# Notebook: an antibody Fv against a cellobiose-specific PTS IIB component

The most distinctive residue of this site was a cysteine in the loop after the first strand, the residue that carries the phosphoryl group in this enzyme family. The target was the cellobiose-specific IIB component of a PTS sugar transporter from Entomoplasmatales.

Target sequence: MKKILLCCSAGFSTSVLVEKMYNWFDDNDIDVRLEAVPLAQVKSIVTEWDMVLIAPQMAYAINEIKALTDKPVAAIPAAIYQNGSGKEVAELAMSLYK

The binder was an antibody Fv, with heavy chain (HC) and light chain (LC) numbered sequentially from their first residues.

Starting reference: VH: EVQLEQSGAELMKPGASVKISCKATGYPFILRSSEWIKQRPGHSLEWIGEIYVKDGDTYYNEKVKGKVTFTADASSNTAYMQLSSLTSEDSAVYYCARWYRSNLYWGQGTTLTVSS VL: DIELTQSPATLSVTPGDSVSLSCRASQSVYMNLHWYQQKSHESPRLLIKYAPLRASGIPSRFSGSGSGTDFTLSINSVETEDFGVYFCQQNLGIKSTFGGGTKLDIK

Folding the sequences together gives this model.
Amino acid sequence: MKKILLCCSAGFSTSVLVEKMYNWFDDNDIDVRLEAVPLAQVKSIVTEWDMVLIAPQMAYAINEIKALTDKPVAAIPAAIYQNGSGKEVAELAMSLYK
Amino acid sequence: EVQLEQSGAELMKPGASVKISCKATGYPFILRSSEWIKQRPGHSLEWIGEIYVKDGDTYYNEKVKGKVTFTADASSNTAYMQLSSLTSEDSAVYYCARWYRSNLYWGQGTTLTVSS
Amino acid sequence: DIELTQSPATLSVTPGDSVSLSCRASQSVYMNLHWYQQKSHESPRLLIKYAPLRASGIPSRFSGSGSGTDFTLSINSVETEDFGVYFCQQNLGIKSTFGGGTKLDIK
Repeated sequence: MKKILLCCSAGFSTSVLVEKMYNWFDDNDIDVRLEAVPLAQVKSIVTEWDMVLIAPQMAYAINEIKALTDKPVAAIPAAIYQNGSGKEVAELAMSLYK
Repeated sequence: EVQLEQSGAELMKPGASVKISCKATGYPFILRSSEWIKQRPGHSLEWIGEIYVKDGDTYYNEKVKGKVTFTADASSNTAYMQLSSLTSEDSAVYYCARWYRSNLYWGQGTTLTVSS
Repeated sequence: DIELTQSPATLSVTPGDSVSLSCRASQSVYMNLHWYQQKSHESPRLLIKYAPLRASGIPSRFSGSGSGTDFTLSINSVETEDFGVYFCQQNLGIKSTFGGGTKLDIK
């Protein structure tokens, strides 16, 4: 099971993104645990996760998070984040697995 | 159309064991994980645990340690929960539930009555 | 364990009233909070997922709000079919927990 941490702001758009990502993973038969959390919580739990995706508004923290884990850490491109594209964000996540 | 069908009600004696089944049917539902929830009469819902059907990974509430065993048969799209060493405290309705496309689907419940 | 405390335990209303039900988590669950309706002799039904998102087929009179530790389920203009028990659930991490429920009764 793949464990993906999503660092983004709380709100309706975050809930929609999480829903759309789960739909894409289900449609592609990929078992995941996806959790959206605030930046402060990422720092305390990141070692338990397989990767971190960061909303573009929080990309300033990317190097700090990278220092805490040897797992992939990536900022979500603003274009796909703005569109709320669960497919494109999920595809980004899958491209980071090696 | 997506449906979780649980096995029927059980009347058991203390000390016995019981196995409750949960079969997923309906297109395009594919069993990927199964959660199990207990509800005693007049009480809230209690999460028992979870099984991931493909790899057999299981996670249990510590309150049920040694009481409950999850299994699954991917070919029949069926999850199972076995309860052992039954006591009157195990009398409850037991639900299976499954996340699919960010929705949680519920079985109809299986009533277990443990009585001497 | 993350405890969820629901209040009030019972709420008596007349159809047409608007109500708010509270769920408080013992520690932050961020947006990982869901709401269920359970009518007598029925399985629970998902109403709200990930704090504000209505599940498929749920009427717009149901809405959710909150994040972190404080969450609210709102029902605008309660209908007679809405009477029952409402539960919140958190699933941050592996272990999931449910609140104690709020019973919505006819006055």

The cysteine is target Cys8. Around it lay an apolar patch (Phe12, Val16, Val18, Ala36, Val37), an acidic edge (Asp26, Asp27, Asp29, Asp31) and a lone basic residue, Arg33. The light chain covered the cysteine loop and the heavy chain faced the acidic edge. All structures here were modelled, and every reported effect rests on how a structure prediction model judged the interface, not on a measurement.

## 1. LC Leu53Gly with LC Leu92Ile

In the reference, LC Leu53 (CDR-L2) packed on target Phe12, Ser15, Val16 and Glu19. LC Leu92 (CDR-L3) made only slight contact with Glu35, Val37 and Gln41. It would seem that the pair left predicted affinity for the target much lower, so the reference stayed. The model could no longer place the complex with confidence. Glycine has no side chain to fill an apolar contact, which may have contributed, but the two substitutions were not separated.

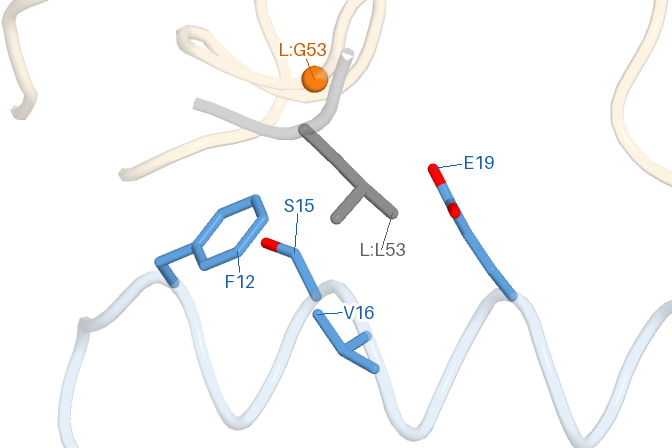
LC Leu53Gly near target Phe12, Ser15, Val16 and Glu19, with the old side chain in gray, the new one in orange and the target's residues in blue. Dashes in these pictures mark polar contacts in a single prediction; only those that persist from model to model count as bonds in the text.

## 2. LC Tyr50Thr

LC Tyr50 (CDR-L2) packed on target Ser15, Val18 and Tyr22, and its backbone hydrogen-bonded to Ser15. Following Tyr50Thr, the binder–target complex showed severely impaired predicted binding, and the reference was kept. Again no trustworthy placement emerged, so there were no new contacts to read. Threonine is much smaller than tyrosine and not aromatic, so lost packing was the likely reason.

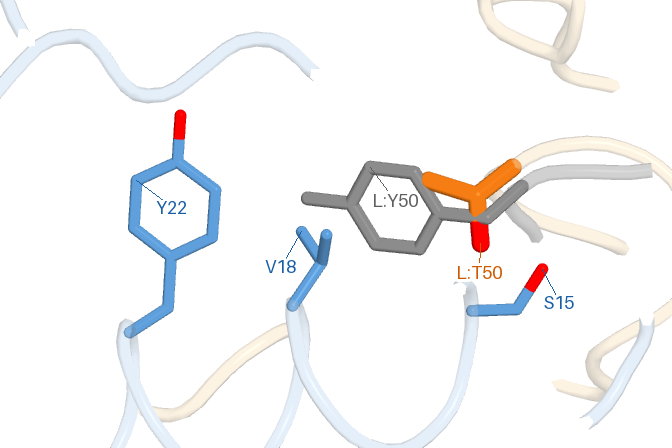
LC Tyr50Thr near target Ser15, Val18 and Tyr22.

## 3. HC Tyr52Trp

HC Tyr52 (CDR-H2) packed on target Met1 and hydrogen-bonded to Arg33. Provided Tyr52Trp was present, the binder's hold on the target was predicted to tighten, and this mutant became the new reference. Trp52 gave up the bond to Arg33 but packed on both Met1 and Asp31, while HC Phe29 came to rest against Asp27 and Asp29. The larger aromatic surface probably outweighed the lost hydrogen bond.

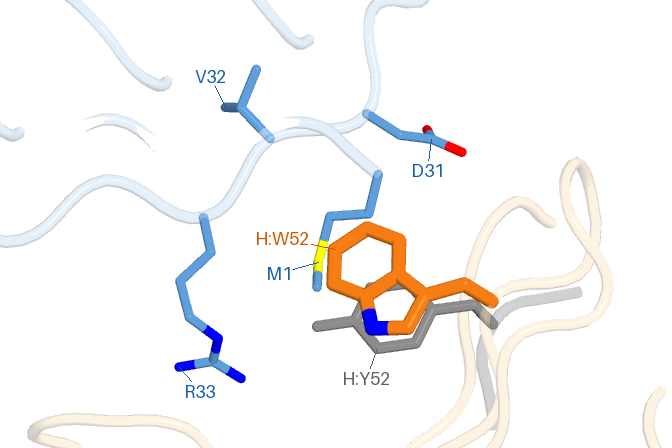
HC Tyr52Trp near target Met1, Asp31, Val32 and Arg33.

## 4. HC Lys54Arg with LC Leu92Thr

HC Lys54 (CDR-H2) hydrogen-bonded to the backbone of target Asp29. LC Leu92 still grazed Glu35, Val37 and Gln41. Scored Lys54Arg with Leu92Thr. Verdict: a predicted gain, and both substitutions were carried forward. Arg54 kept the bond to Asp29 and added packing and a salt bridge with Asp31, while Thr92 remained marginal. HC Phe29 lost its new contacts. The added charge pairing was a plausible source of the gain, though the pair was never split.

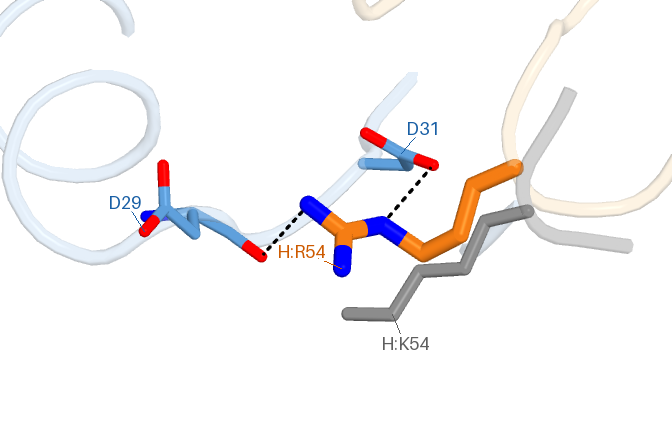
HC Lys54Arg near target Asp29 and Asp31.

## 5. LC Pro52Val

LC Pro52 (CDR-L2) packed on target Phe12 in this reference. Pro52Val on the target: probable impairment, by prediction, and the reference stood. Val52 still packed on Phe12, but the neighboring LC Met31 shifted, losing Thr14, Ser15 and Ala36 and gaining Gly11. Proline is more rigid than valine, so a less settled loop was one possible reason; the direct contacts did not show it.

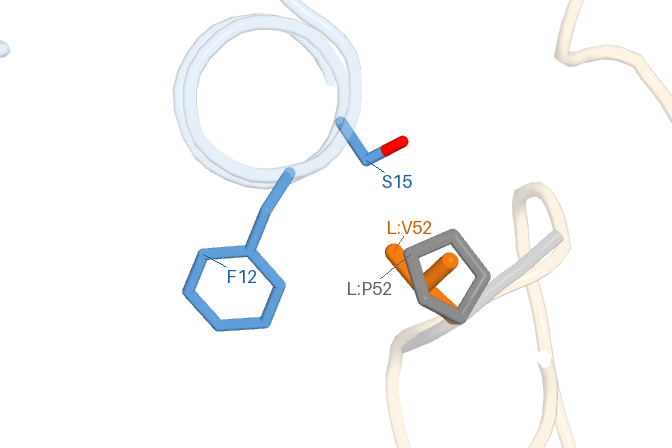
LC Pro52Val near target Phe12 and Ser15.

## 6. LC Asn32Tyr

LC Asn32 (CDR-L1) only brushed target Glu35 and Ala36. It would seem that Asn32Tyr left predicted affinity for the target far lower, and the reference was retained. Oddly, Tyr32 made more contacts, not fewer: it packed on Glu35 and Ala36 and hydrogen-bonded to the backbone of Leu34 and Ala36. The contacts did not explain the loss, though a much larger side chain may have been hard to accommodate.

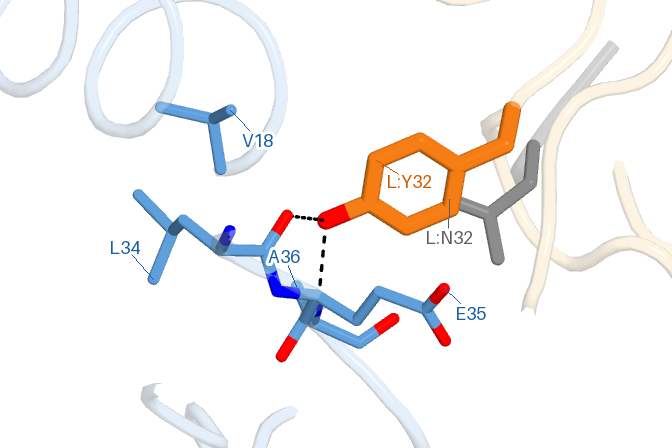
LC Asn32Tyr near target Val18, Leu34, Glu35 and Ala36.

## 7. HC Ser102Lys

HC Ser102 (CDR-H3) packed on target Glu19 and hydrogen-bonded to Asn23 through both its side chain and its backbone. Following Ser102Lys, the binder–target complex showed badly impaired predicted binding, so the reference held. Lys102 still packed on Glu19, but both bonds to Asn23 were gone and no salt bridge with Glu19 appeared. The small polar side chain seemed to suit this spot better than a long charged one.

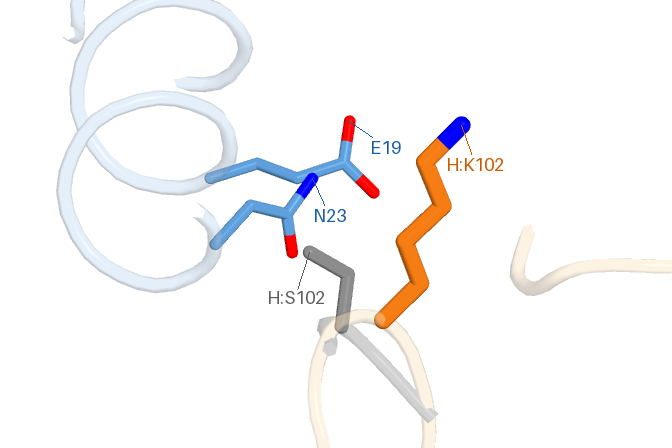
HC Ser102Lys near target Glu19 and Asn23.

## 8. HC Arg101Leu

HC Arg101 (CDR-H3) packed on target Asn23, formed a salt bridge with Asp27 and hydrogen-bonded to Asp26 through its backbone. Provided Arg101Leu was present, the binder's hold on the target was predicted to loosen, and the reference was unchanged. Leu101 kept the packing and the backbone bond but, being uncharged, could not keep the salt bridge. That missing charge pair was the likely reason.

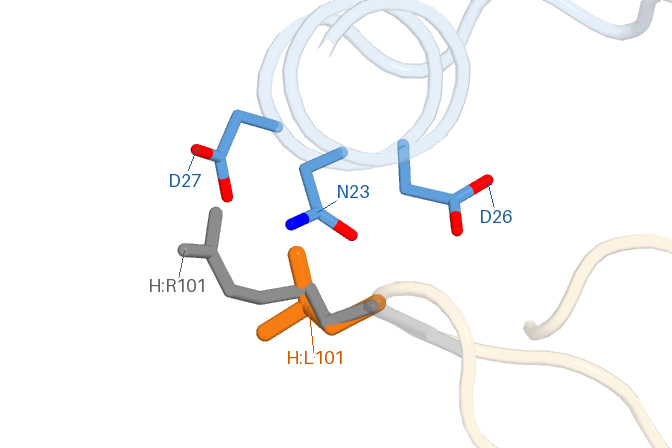
HC Arg101Leu near target Asn23, Asp26 and Asp27.

## 9. LC Tyr50Asn

LC Tyr50 packed on target Ser15 and Val18 in this reference, with its backbone bonded to Ser15. Scored Tyr50Asn. Verdict: a large predicted loss, with the reference kept. Asn50 retained the backbone bond to Ser15 and nothing else. As the backbone bond survived, the missing aromatic packing was the probable cause.

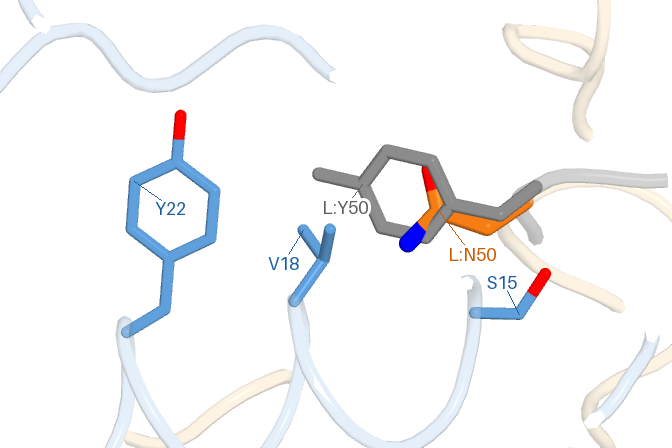
LC Tyr50Asn near target Ser15, Val18 and Tyr22.

## 10. LC Tyr30Phe

LC Tyr30 (CDR-L1) sat in the cysteine loop. It packed on target Ser9, Ala10, Ala36, Val37 and Pro38, and its side chain hydrogen-bonded to the backbone of Cys8 and Ala10. Tyr30Phe on the target: probable improvement, by prediction, and the mutant became the reference. Phe30 lost both hydrogen bonds, kept all the packing and added Cys8. In so apolar a setting, shedding the polar hydroxyl may have been worth more than its bonds.

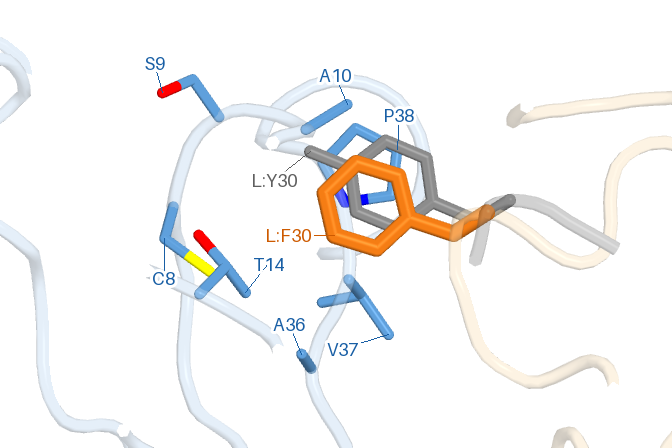
LC Tyr30Phe near target Cys8, Ser9, Ala10, Thr14, Ala36, Val37 and Pro38.

## 11. HC Tyr100Leu

HC Tyr100 (CDR-H3) packed on target Asp26. It would seem that Tyr100Leu left predicted affinity for the target about where it was, and the reference was not replaced. Leu100 packed on Asp26 just as the tyrosine had. The aromatic ring apparently did little here that another bulky side chain could not.

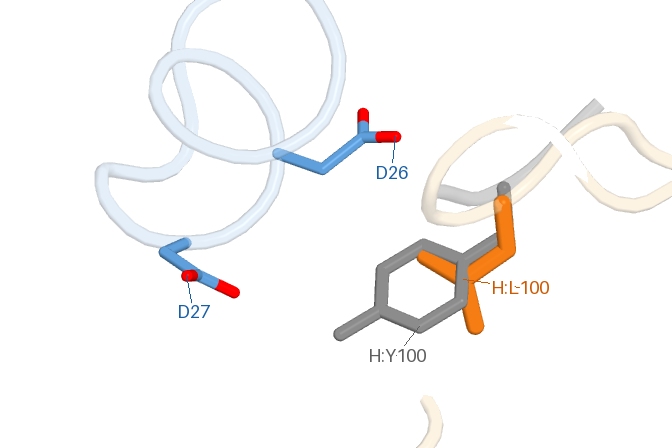
HC Tyr100Leu near target Asp26 and Asp27.

## 12. HC Tyr100Asn with LC Met31Phe

HC Tyr100 packed on target Asp26, and LC Met31 (CDR-L1) packed on Ala10 and Gly11. Following the two substitutions, the binder–target complex showed strongly impaired predicted binding, and the reference remained. Asn100 hardly met Asp26. Phe31 moved to Thr14, Ser15, Val18 and Ala36, and LC Pro52 lost Ser15. Either change might have been responsible; this mutant could not tell them apart.

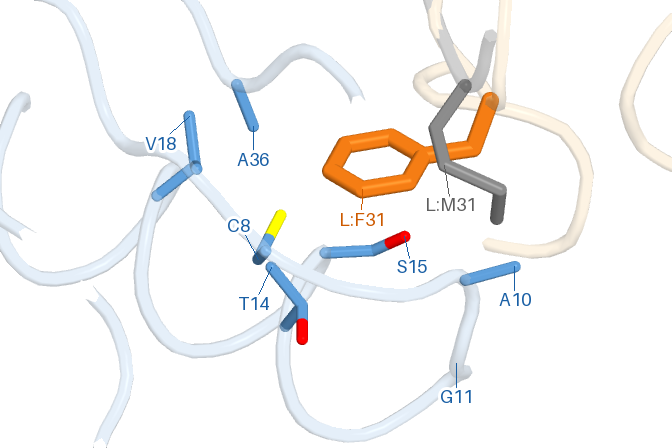
LC Met31Phe near target Cys8, Ala10, Gly11, Thr14, Ser15, Val18 and Ala36.

## 13. LC Phe30Tyr with LC Tyr50Arg

LC Phe30 packed on target Cys8, Ser9, Ala10, Ala36, Val37 and Pro38. LC Tyr50 packed on Ser15, Val18 and Tyr22, with its backbone bonded to Ser15. Provided both substitutions were present, the binder's hold on the target was predicted to loosen, so neither was kept. Tyr30 regained its bonds to the backbone of Cys8 and Ala10. Arg50 formed a salt bridge with Glu19 but lost its packing on Ser15 and Tyr22. The new charge pair evidently did not make up for the combined changes.

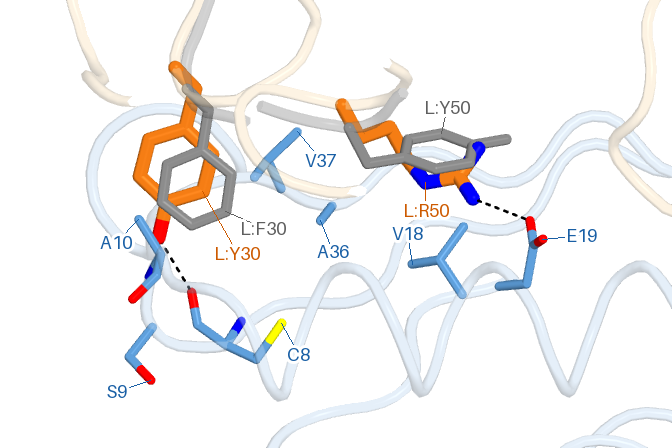
LC Phe30Tyr and LC Tyr50Arg near target Cys8, Ser9, Ala10, Val18, Glu19, Ala36 and Val37.

## 14. HC Asp57Glu with LC Gly93Asn

HC Asp57 (CDR-H2) was barely in reach of target Met1. LC Gly93 (CDR-L3) hydrogen-bonded to Arg33 and Glu35 through its backbone. Scored Asp57Glu with Gly93Asn. Verdict: a predicted gain, and both entered the new reference. Glu57 stayed peripheral. Asn93 kept the backbone bond to Glu35, packed on Ile45 and hydrogen-bonded to Glu48 and Trp49, while the backbones of LC Asn91 and Ile94 took up Arg33. The new polar side chain was the likelier contributor, but the pair was not separated.

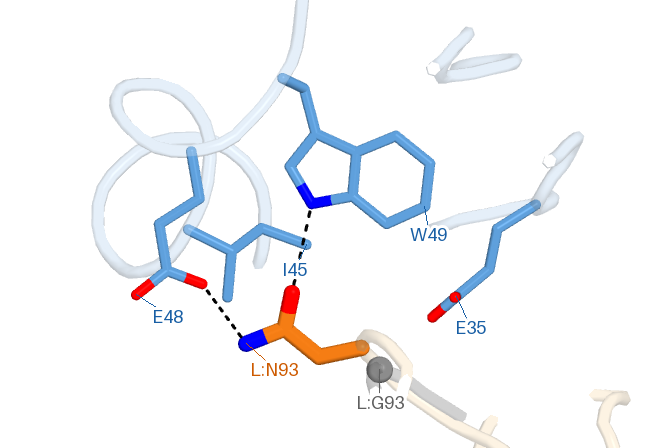
LC Gly93Asn near target Glu35, Ile45, Glu48 and Trp49.

## 15. LC Leu53Met

LC Leu53 packed on target Phe12, Ser15, Val16 and Glu19. Leu53Met on the target: probable impairment, by prediction, with the reference retained. Met53 touched the same four residues, and the only recorded loss was LC Pro52's packing on Ser15. Methionine is more flexible than leucine, which may have mattered, but the contacts explained little.

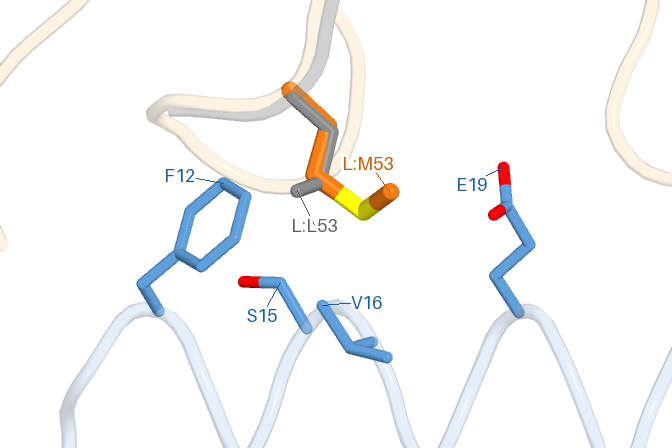
LC Leu53Met near target Phe12, Ser15, Val16 and Glu19.

## 16. LC Asn91His

LC Asn91 (CDR-L3) hydrogen-bonded to target Arg33 through its backbone. It would seem that Asn91His left predicted affinity for the target roughly unchanged, and the reference stayed. His91 only skimmed Arg33 and Glu35, and LC Ile94 also lost its backbone bond to Arg33, while LC Ser28 gained one to Gln41. That exchange may have balanced out.

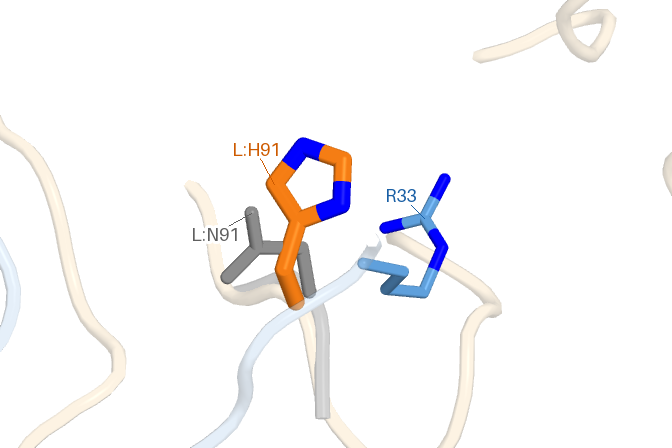
LC Asn91His near target Arg33.

## The final reference

The best design was the mutant from entry 14, carrying HC Tyr52Trp, Lys54Arg and Asp57Glu with LC Tyr30Phe, Leu92Thr and Gly93Asn. It was predicted to bind far better than the starting design, with a confidently modelled interface.

Final sequence: VH: EVQLEQSGAELMKPGASVKISCKATGYPFILRSSEWIKQRPGHSLEWIGEIWVRDGETYYNEKVKGKVTFTADASSNTAYMQLSSLTSEDSAVYYCARWYRSNLYWGQGTTLTVSS VL: DIELTQSPATLSVTPGDSVSLSCRASQSVFMNLHWYQQKSHESPRLLIKYAPLRASGIPSRFSGSGSGTDFTLSINSVETEDFGVYFCQQNTNIKSTFGGGTKLDIK

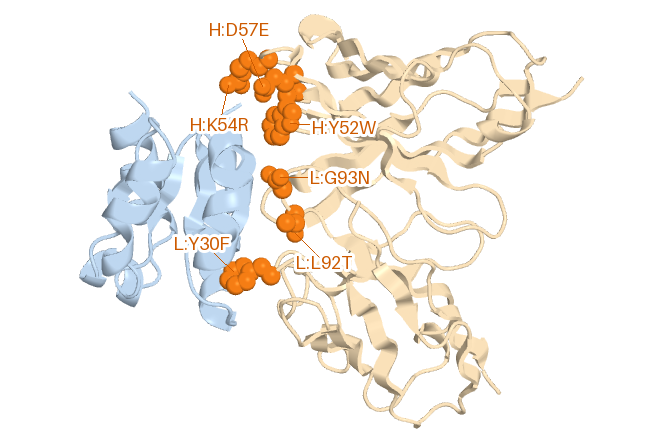
The whole final complex, with the target in pale blue, the binder in pale orange and the side chains that differ from the start as orange spheres.

## What this target wants from a binder

The predictions favored an apolar, aromatic light chain over the cysteine loop. At LC 30, phenylalanine was preferred to tyrosine. LC 50 called for tyrosine: threonine and asparagine were predicted to be costly, and arginine also lost ground, though alongside a change at LC 30. LC 53 favored leucine, even over methionine, and LC 52 favored proline over valine.

Against the acidic edge, the predictions favored positive charge. HC Arg101 was worth keeping for its salt bridge with target Asp27, and arginine at HC 54 probably helped through Asp31, with the doubt that it arrived with a second substitution. Tryptophan suited HC 52, beside Met1 and Asp31. Charge did not help everywhere: at HC 102 a small serine was preferred to lysine, despite Glu19 nearby.

Asparagine at LC 93 looked useful for reaching Glu48 and Trp49, again with a partner change. HC 100 tolerated leucine, and LC 91 tolerated histidine. The predictions advised against a bulky tyrosine at LC 32, and against judging a substitution by its contact list alone, since that tyrosine gained contacts and still fared far worse.